# A nanobody against a UPF0147 family protein

The starting design was a 113-residue nanobody set against a largely helical surface of a UPF0147 family protein from Candidatus Naiadarchaeales. All structures were predicted, and every verdict on binding was computed from them rather than measured.

Target sequence: MAAKIKVNLINPKVNEIINSLSELIYDQNATQIIRNGALKITNALSNGNGSIEKRKNIALQVLEEMVSDNNLDMRTRTILFSTITLVESLSAE

Starting nanobody, numbered sequentially rather than by an antibody scheme: DVQLQASGGGSVQAGGSLRLSCVASQNIFSSYLSGWYRQVPGSQRERVALIHGDQIAYAGSVEGRFTISRDNAKNSIYLQMNNLKPEDSAVYYCRAKGSGDYWGQGTQVTVSS

The predicted pose of the binder on its target:
Amino acid sequence: MAAKIKVNLINPKVNEIINSLSELIYDQNATQIIRNGALKITNALSNGNGSIEKRKNIALQVLEEMVSDNNLDMRTRTILFSTITLVESLSAE
Amino acid sequence: DVQLQASGGGSVQAGGSLRLSCVASQNIFSSYLSGWYRQVPGSQRERVALIHGDQIAYAGSVEGRFTISRDNAKNSIYLQMNNLKPEDSAVYYCRAKGSGDYWGQGTQVTVSS
């Protein structure tokens, strides 16, 4: 428990990811699909269930679906791609 | 219907380079989420690189070694793979996803130590 939680607890990228996604969750102009996707990613990374690798893969799958929308505005697409990069940089020990 | 044709795979020694190409039958890479995935038999497909508009993202395992690019005039995306390692051996697939979801047939990359 300590080692796997330690990786998550000492990785400031998870906090950065959650902060970026909160901009989408609370954006009244964002679609429900975008808000729901941002919530799913936040829950996967914050929840503590399963390995960091499993939670990372869940987050990336949701992110991939969200960025496949041809009608994303530029701000949302930029946030989501930056999030993909941050999630990809997460590592398990 | 949209068809994707992947090519450029082959056998190479560790440290070598390969360049993969994917040609679409129509102009879809300009607007669709596009990218490269890879699969070793018995494993799930792994995302390698994504491109959409001017945004690019890489899997952590290939960051700094692989480069995705797009040429809209040729209806093509590419994957330049440098400093190849045996663990990069896989079938590589291109994909374009938007209102449809299209996959290329795959091209084998084999890296020997």

The binder's Tyr37, Arg47 and Arg95 converged on target Glu64, while its Lys97 paired with target Glu65. In CDR1, Leu33 lay against target Val67 and Ser68, and in CDR2, His52, Gln55 and Ala57 gathered around target Phe81. The backbone of binder Gly60 hydrogen-bonded to target Glu88.

Every substitution was made in the binder, starting from the best design so far, called the reference.

## Trial 1

Ala57 to Gly, Tyr58 to Asn and Gly98 to Leu came together. Ala57 had rested on target Phe81 and Ile84, and the others had only grazed the target. The variant ranked far lower and was dropped. It had no reliable placement, so the cause was uncertain, though losing the alanine methyl may have loosened the nonpolar packing.

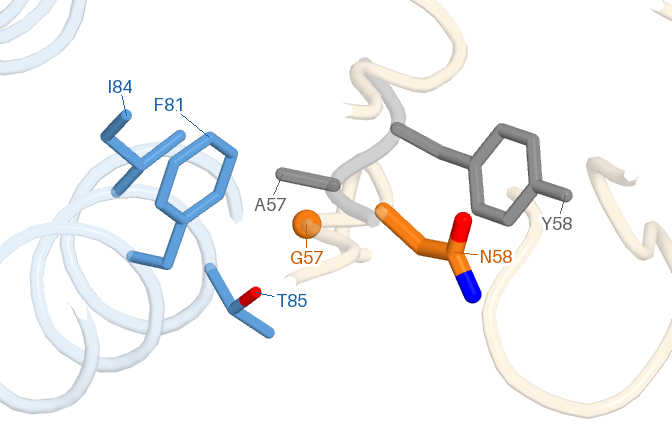
Ala57 to Gly and Tyr58 to Asn near target Phe81, Ile84 and Thr85, with old side chains gray, new ones orange and target residues blue. Each close-up shows one of several predicted models, with close polar atoms joined by dashes; the discussion ignores those that don't recur across predictions.

## Trial 2

Leu33 to Tyr changed a residue touching target Val67 and Ser68, and His52 to Tyr one that met target Arg77 and Phe81 and hydrogen-bonded to the Val67 backbone. The pair was predicted to destabilize the complex and was not kept. Tyr52 preserved the histidine's contacts, while Tyr33 reached target Glu64, Phe81 and Ile84. Binder Tyr37, Gln55 and Ala57 each lost some packing, suggesting that the added bulk displaced them.

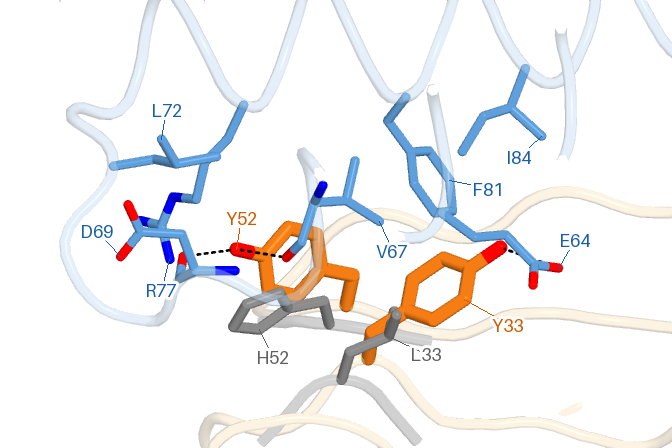
His52 to Tyr and Leu33 to Tyr among target Glu64, Val67, Arg77 and Phe81.

## Trial 3

Tyr58 to Arg altered a marginal contact with target Glu88, and Lys97 to Ser replaced the partner of target Glu65 and Ser68. The result ranked far below the reference, which stood. No dependable complex emerged, plausibly because serine has neither the charge nor the reach for a salt bridge.

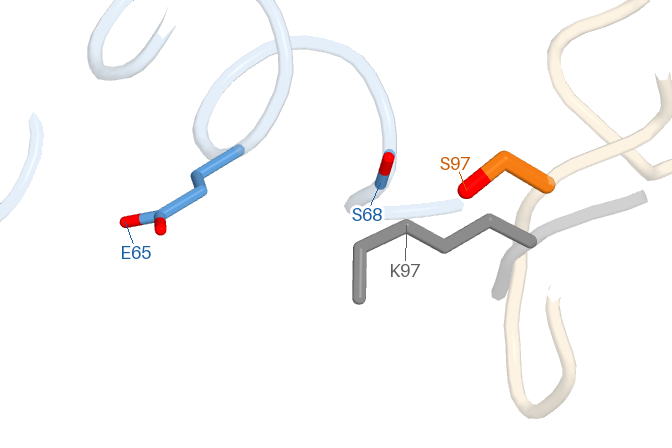
Lys97 to Ser beside target Glu65 and Ser68.

## Trial 4

This trial combined Leu33 to Arg, Ile51 to Leu and Ile56 to Glu. Leu33 had covered target Val67 and Ser68, Ile51 had made no lasting contact, and Ile56 had brushed target Phe81 and Thr85. The set was predicted to destabilize the complex greatly and was discarded. Its placement was unresolved, but new charges beside a nonpolar patch may have been costly to bury.

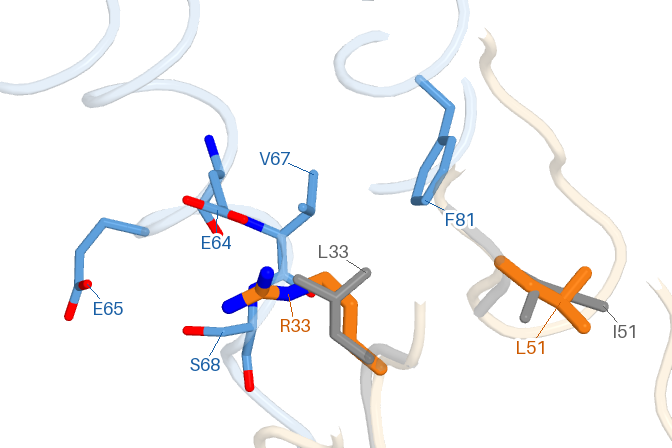
Leu33 to Arg and Ile51 to Leu, overlaid on the reference pose near target Glu64, Val67, Ser68 and Phe81.

## Trial 5

Ser34 to Thr, at a position without stable target contact, accompanied His52 to Tyr and Gln55 to Asn, where both old residues had touched target Arg77 and Phe81. The variant ranked higher and became the reference. Tyr52 lay against target Val67, Arg77 and Phe81 and hydrogen-bonded to Asn70, while binder Asn55 retained only Phe81. The larger ring probably suited this surface, which would implicate Tyr33 in trial 2, although neither tyrosine was tested alone.

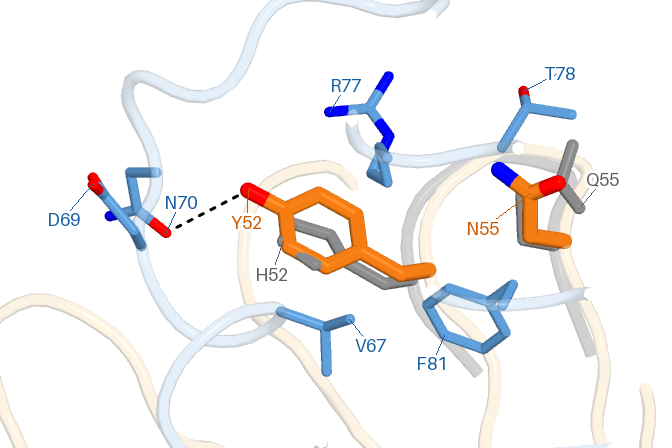
His52 to Tyr and Gln55 to Asn with target Val67, Asn70, Arg77 and Phe81.

## Trial 6

Tyr52 to Ile replaced the ring spanning target Val67, Asn70, Arg77 and Phe81, and Lys97 to Asn the charge facing target Glu65. This design ranked much lower and was set aside. It could not be placed with confidence, and the loss of either the ring or the salt bridge could have been responsible.

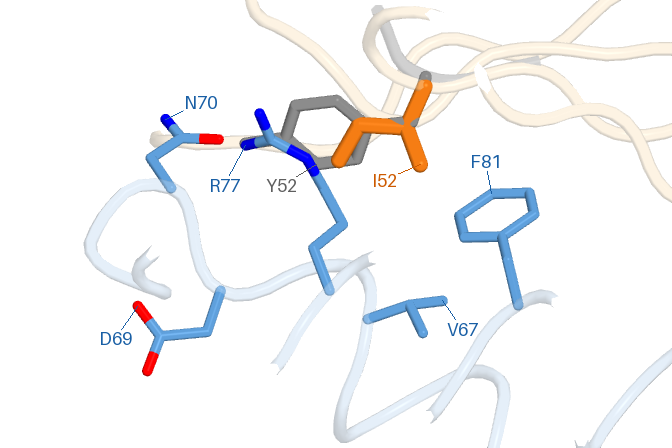
Tyr52 to Ile, overlaid on the reference pose beside target Val67, Asn70, Arg77 and Phe81.

## Trial 7

Gly53 to Pro and Asp54 to Pro changed CDR2 residues that made no consistent contact with the target. They were predicted to stabilize the complex, and both entered the reference. Neither proline engaged the target, so contacts did not explain the gain. Proline restricts backbone motion and may have held the loop in a useful shape.

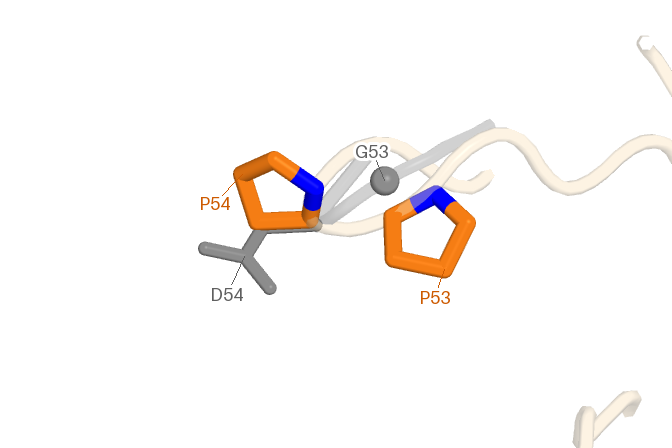
Gly53 to Pro and Asp54 to Pro, with no target residue near enough to draw.

## Trial 8

The substitutions were Asn55 to Asp, Arg95 to Tyr and Gly98 to Ala. The old residues had, respectively, touched target Phe81, paired with Glu64, and skimmed Ser68 and Asn70. The combination ranked far lower and was abandoned. Asp55 hydrogen-bonded to target Thr78, and the CDR3 backbone to target Asn70, but the salt bridges from binder positions 95 and 97 disappeared. The new bonds apparently could not compensate.

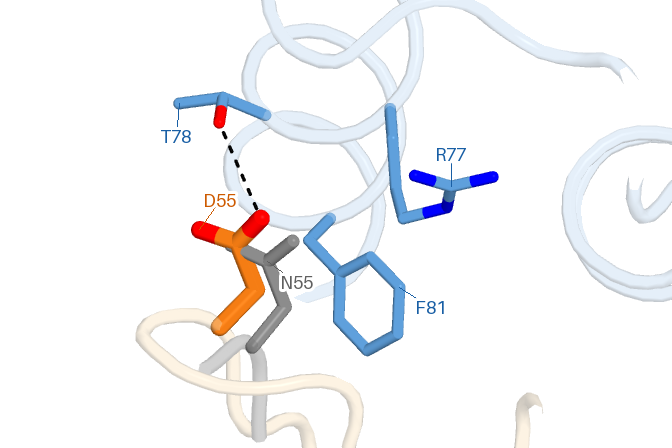
Asn55 to Asp near target Arg77, Thr78 and Phe81.

## Trial 9

Asn55 to His changed a neighbor of target Phe81, while Ala59 to Asn and Gly98 to His changed faint contacts with target Glu88 and with Ser68 and Asn70. A large destabilization was predicted, and the reference remained. His55 added target Arg77 and Thr78, and His98 engaged target Asn70. However, binder Leu50 left target Phe81 and binder Lys97 lost its salt bridge, suggesting that contacts at the rim came at the center's expense.

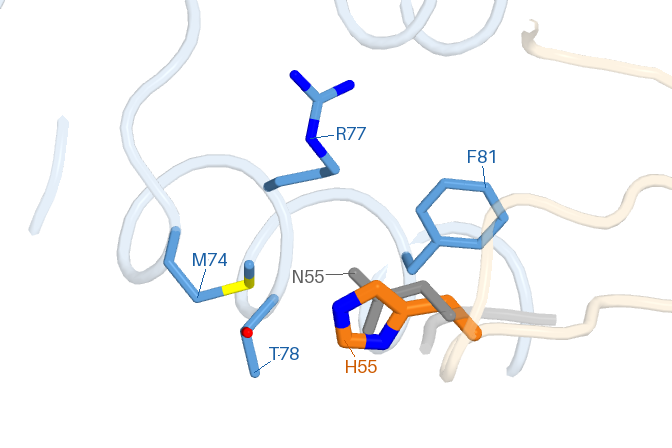
Asn55 to His near target Met74, Arg77, Thr78 and Phe81.

## Trial 10

Ser31 to Ile was paired with Arg95 to Gln. The serine had just reached target Asn70, and the arginine had formed a salt bridge with target Glu64. The variant ranked far lower and was not retained. No trustworthy arrangement was found, perhaps because glutamine can hydrogen-bond but cannot balance a carboxylate's charge.

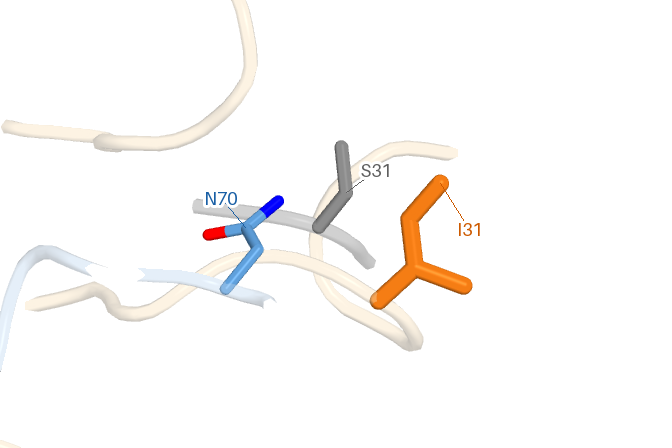
Ser31 to Ile beside target Asn70.

## Trial 11

Ser31 to Tyr altered the same light contact with target Asn70, and Leu33 to Tyr a residue now nestled against target Val67, Ser68 and Phe81. They were predicted to destabilize the complex strongly and were dropped. The Tyr31 backbone hydrogen-bonded to target Asn70, and Tyr33 to target Glu64. Yet binder positions 33 and 50 lost Phe81, and Lys97 lost its salt bridge. As in trial 2, tyrosine seemed too bulky at position 33.

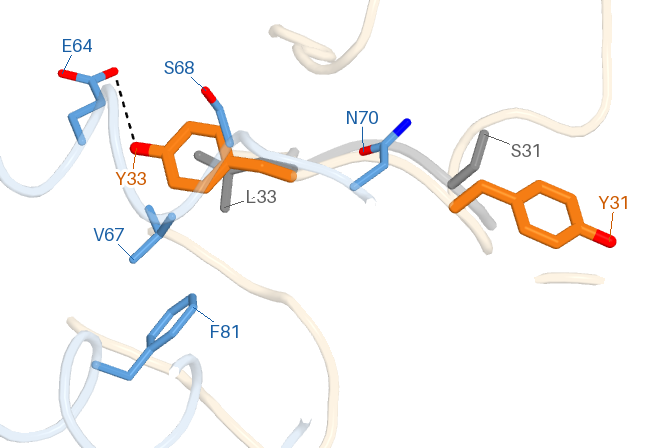
Leu33 to Tyr and Ser31 to Tyr with target Glu64, Val67, Ser68, Asn70 and Phe81.

## Trial 12

Leu33 to Tyr and Tyr52 to Leu exchanged side chains that both bordered target Phe81, while Ala59 to Gln changed one at the edge of target Glu88. The design ranked far beneath the reference and went no further. Its position was uncertain, but the outcome suggested that the aliphatic and aromatic sites were not interchangeable.

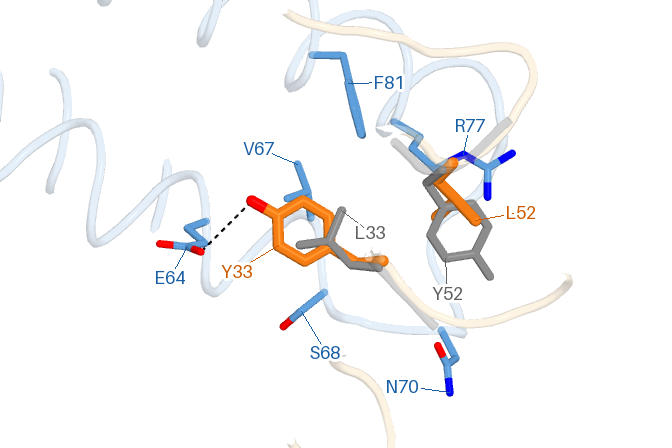
Leu33 to Tyr and Tyr52 to Leu among target Glu64, Val67, Arg77 and Phe81.

## Trial 13

Tyr52 to Gln replaced a ring resting on target Arg77 and Phe81, and Ala59 to Val a residue scarcely meeting target Glu88. The pair ranked much lower and was rejected. Gln52 held only Phe81, Val59 stayed peripheral, and binder Tyr37 lost its packing against target Glu64. A flexible amide probably covered the site less well than a flat ring.

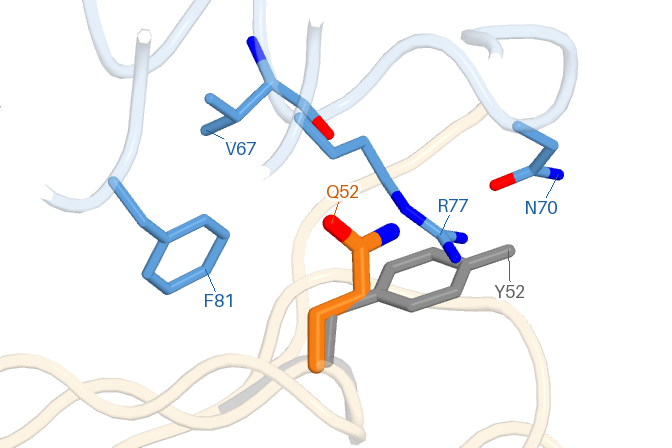
Tyr52 to Gln near target Val67, Asn70, Arg77 and Phe81.

## Trial 14

Ile56 to Lys and Gly98 to Ser changed residues in glancing contact with the target, the first at Phe81 and the second at Ser68 and Asn70. They were predicted to stabilize the complex, giving a new reference. Both remained peripheral, with Lys56 also brushing target Thr85, so contacts explained little. Added positive charge may have suited this acidic site, or serine may have steadied CDR3.

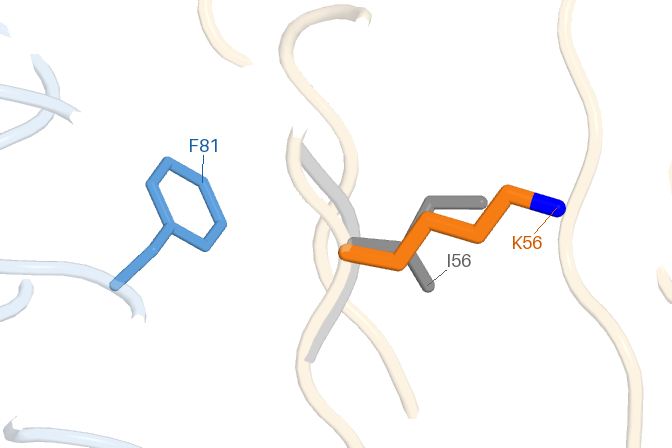
Ile56 to Lys beside target Phe81.

## Trial 15

Tyr52 to His came with Asn55 to Phe. The tyrosine had touched target Arg77 and Phe81 and hydrogen-bonded to Asn70, and the asparagine had touched Phe81. The variant ranked far lower, leaving the reference unchanged. His52 hydrogen-bonded to target Arg77, Phe55 spread over target Met74, Arg77, Thr78 and Phe81, and binder Ser31 and Ser98 bonded to Asn70. Binder Leu50 lost Phe81, however, hinting that the broader contact disturbed the central fit.

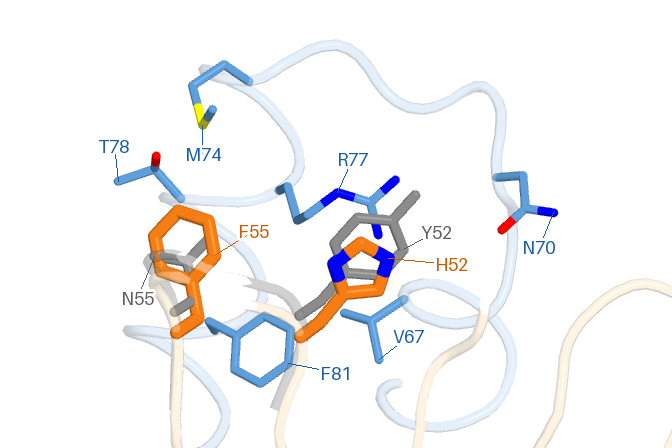
Tyr52 to His and Asn55 to Phe with target Asn70, Met74, Arg77, Thr78 and Phe81.

## Trial 16

Ser31 to Tyr, Leu50 to Tyr and Lys97 to Ile replaced residues that had, respectively, grazed target Asn70, leaned on Phe81 and paired with Glu65. They were predicted to destabilize the complex severely and were not adopted. Without a credible placement, crowding at Phe81 and loss of the salt bridge were only possible explanations.

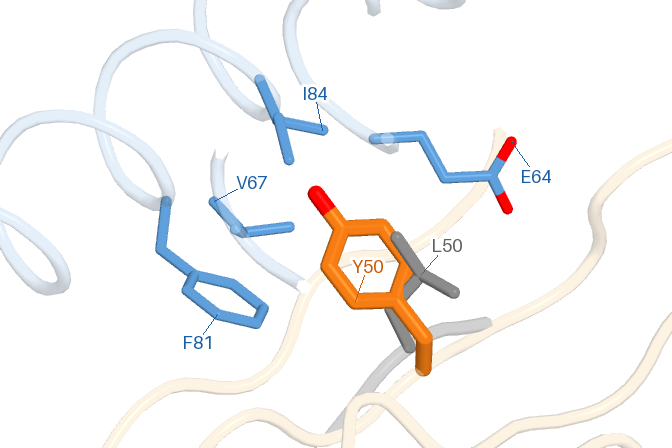
Leu50 to Tyr, overlaid on the reference pose near target Glu64, Val67, Phe81 and Ile84.

## The final design and what the predictions favored

The best design came from trial 14 and ranked far higher than the start, with a confidently predicted interface. It carried Ser34 to Thr, His52 to Tyr, Gly53 to Pro, Asp54 to Pro, Gln55 to Asn, Ile56 to Lys and Gly98 to Ser.

Final sequence: DVQLQASGGGSVQAGGSLRLSCVASQNIFSSYLTGWYRQVPGSQRERVALIYPPNKAYAGSVEGRFTISRDNAKNSIYLQMNNLKPEDSAVYYCRAKSSGDYWGQGTQVTVSS

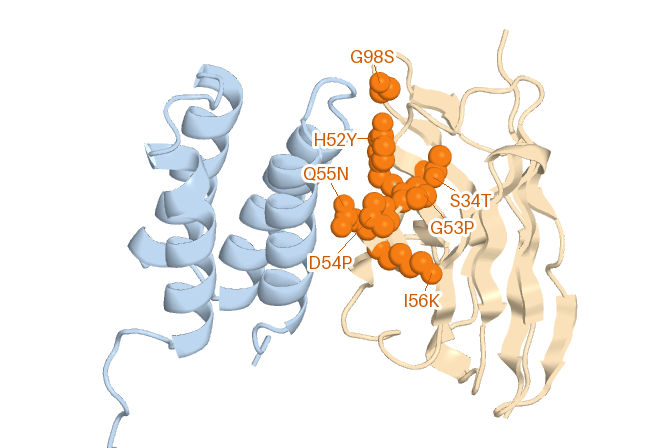
The final complex, with the target pale blue, the binder pale orange and side chains that differ from the start as orange spheres.

Because substitutions always came in groups, preferences at single positions remained inferences. At the target's acidic pair, Glu64 and Glu65, the predictions favored long, positive side chains, binder Arg95 and Lys97, supported by a hydrogen bond from Tyr37. Every variant that replaced either basic residue or broke the lysine's salt bridge ranked far lower.

Around target Phe81, they favored a binder with leucines at 33 and 50, tyrosine at 52, a compact asparagine at 55 and alanine at 57. Prolines at 53 and 54 helped as a pair, as did Lys56 with Ser98.

The changes to avoid were removing those central charges, putting tyrosine or arginine at 33, giving up Tyr52, and placing a ring at 55. Extra contacts with target Asn70 or Thr78 never made up for losing a CDR3 salt bridge or the packing of binder Leu50 against target Phe81.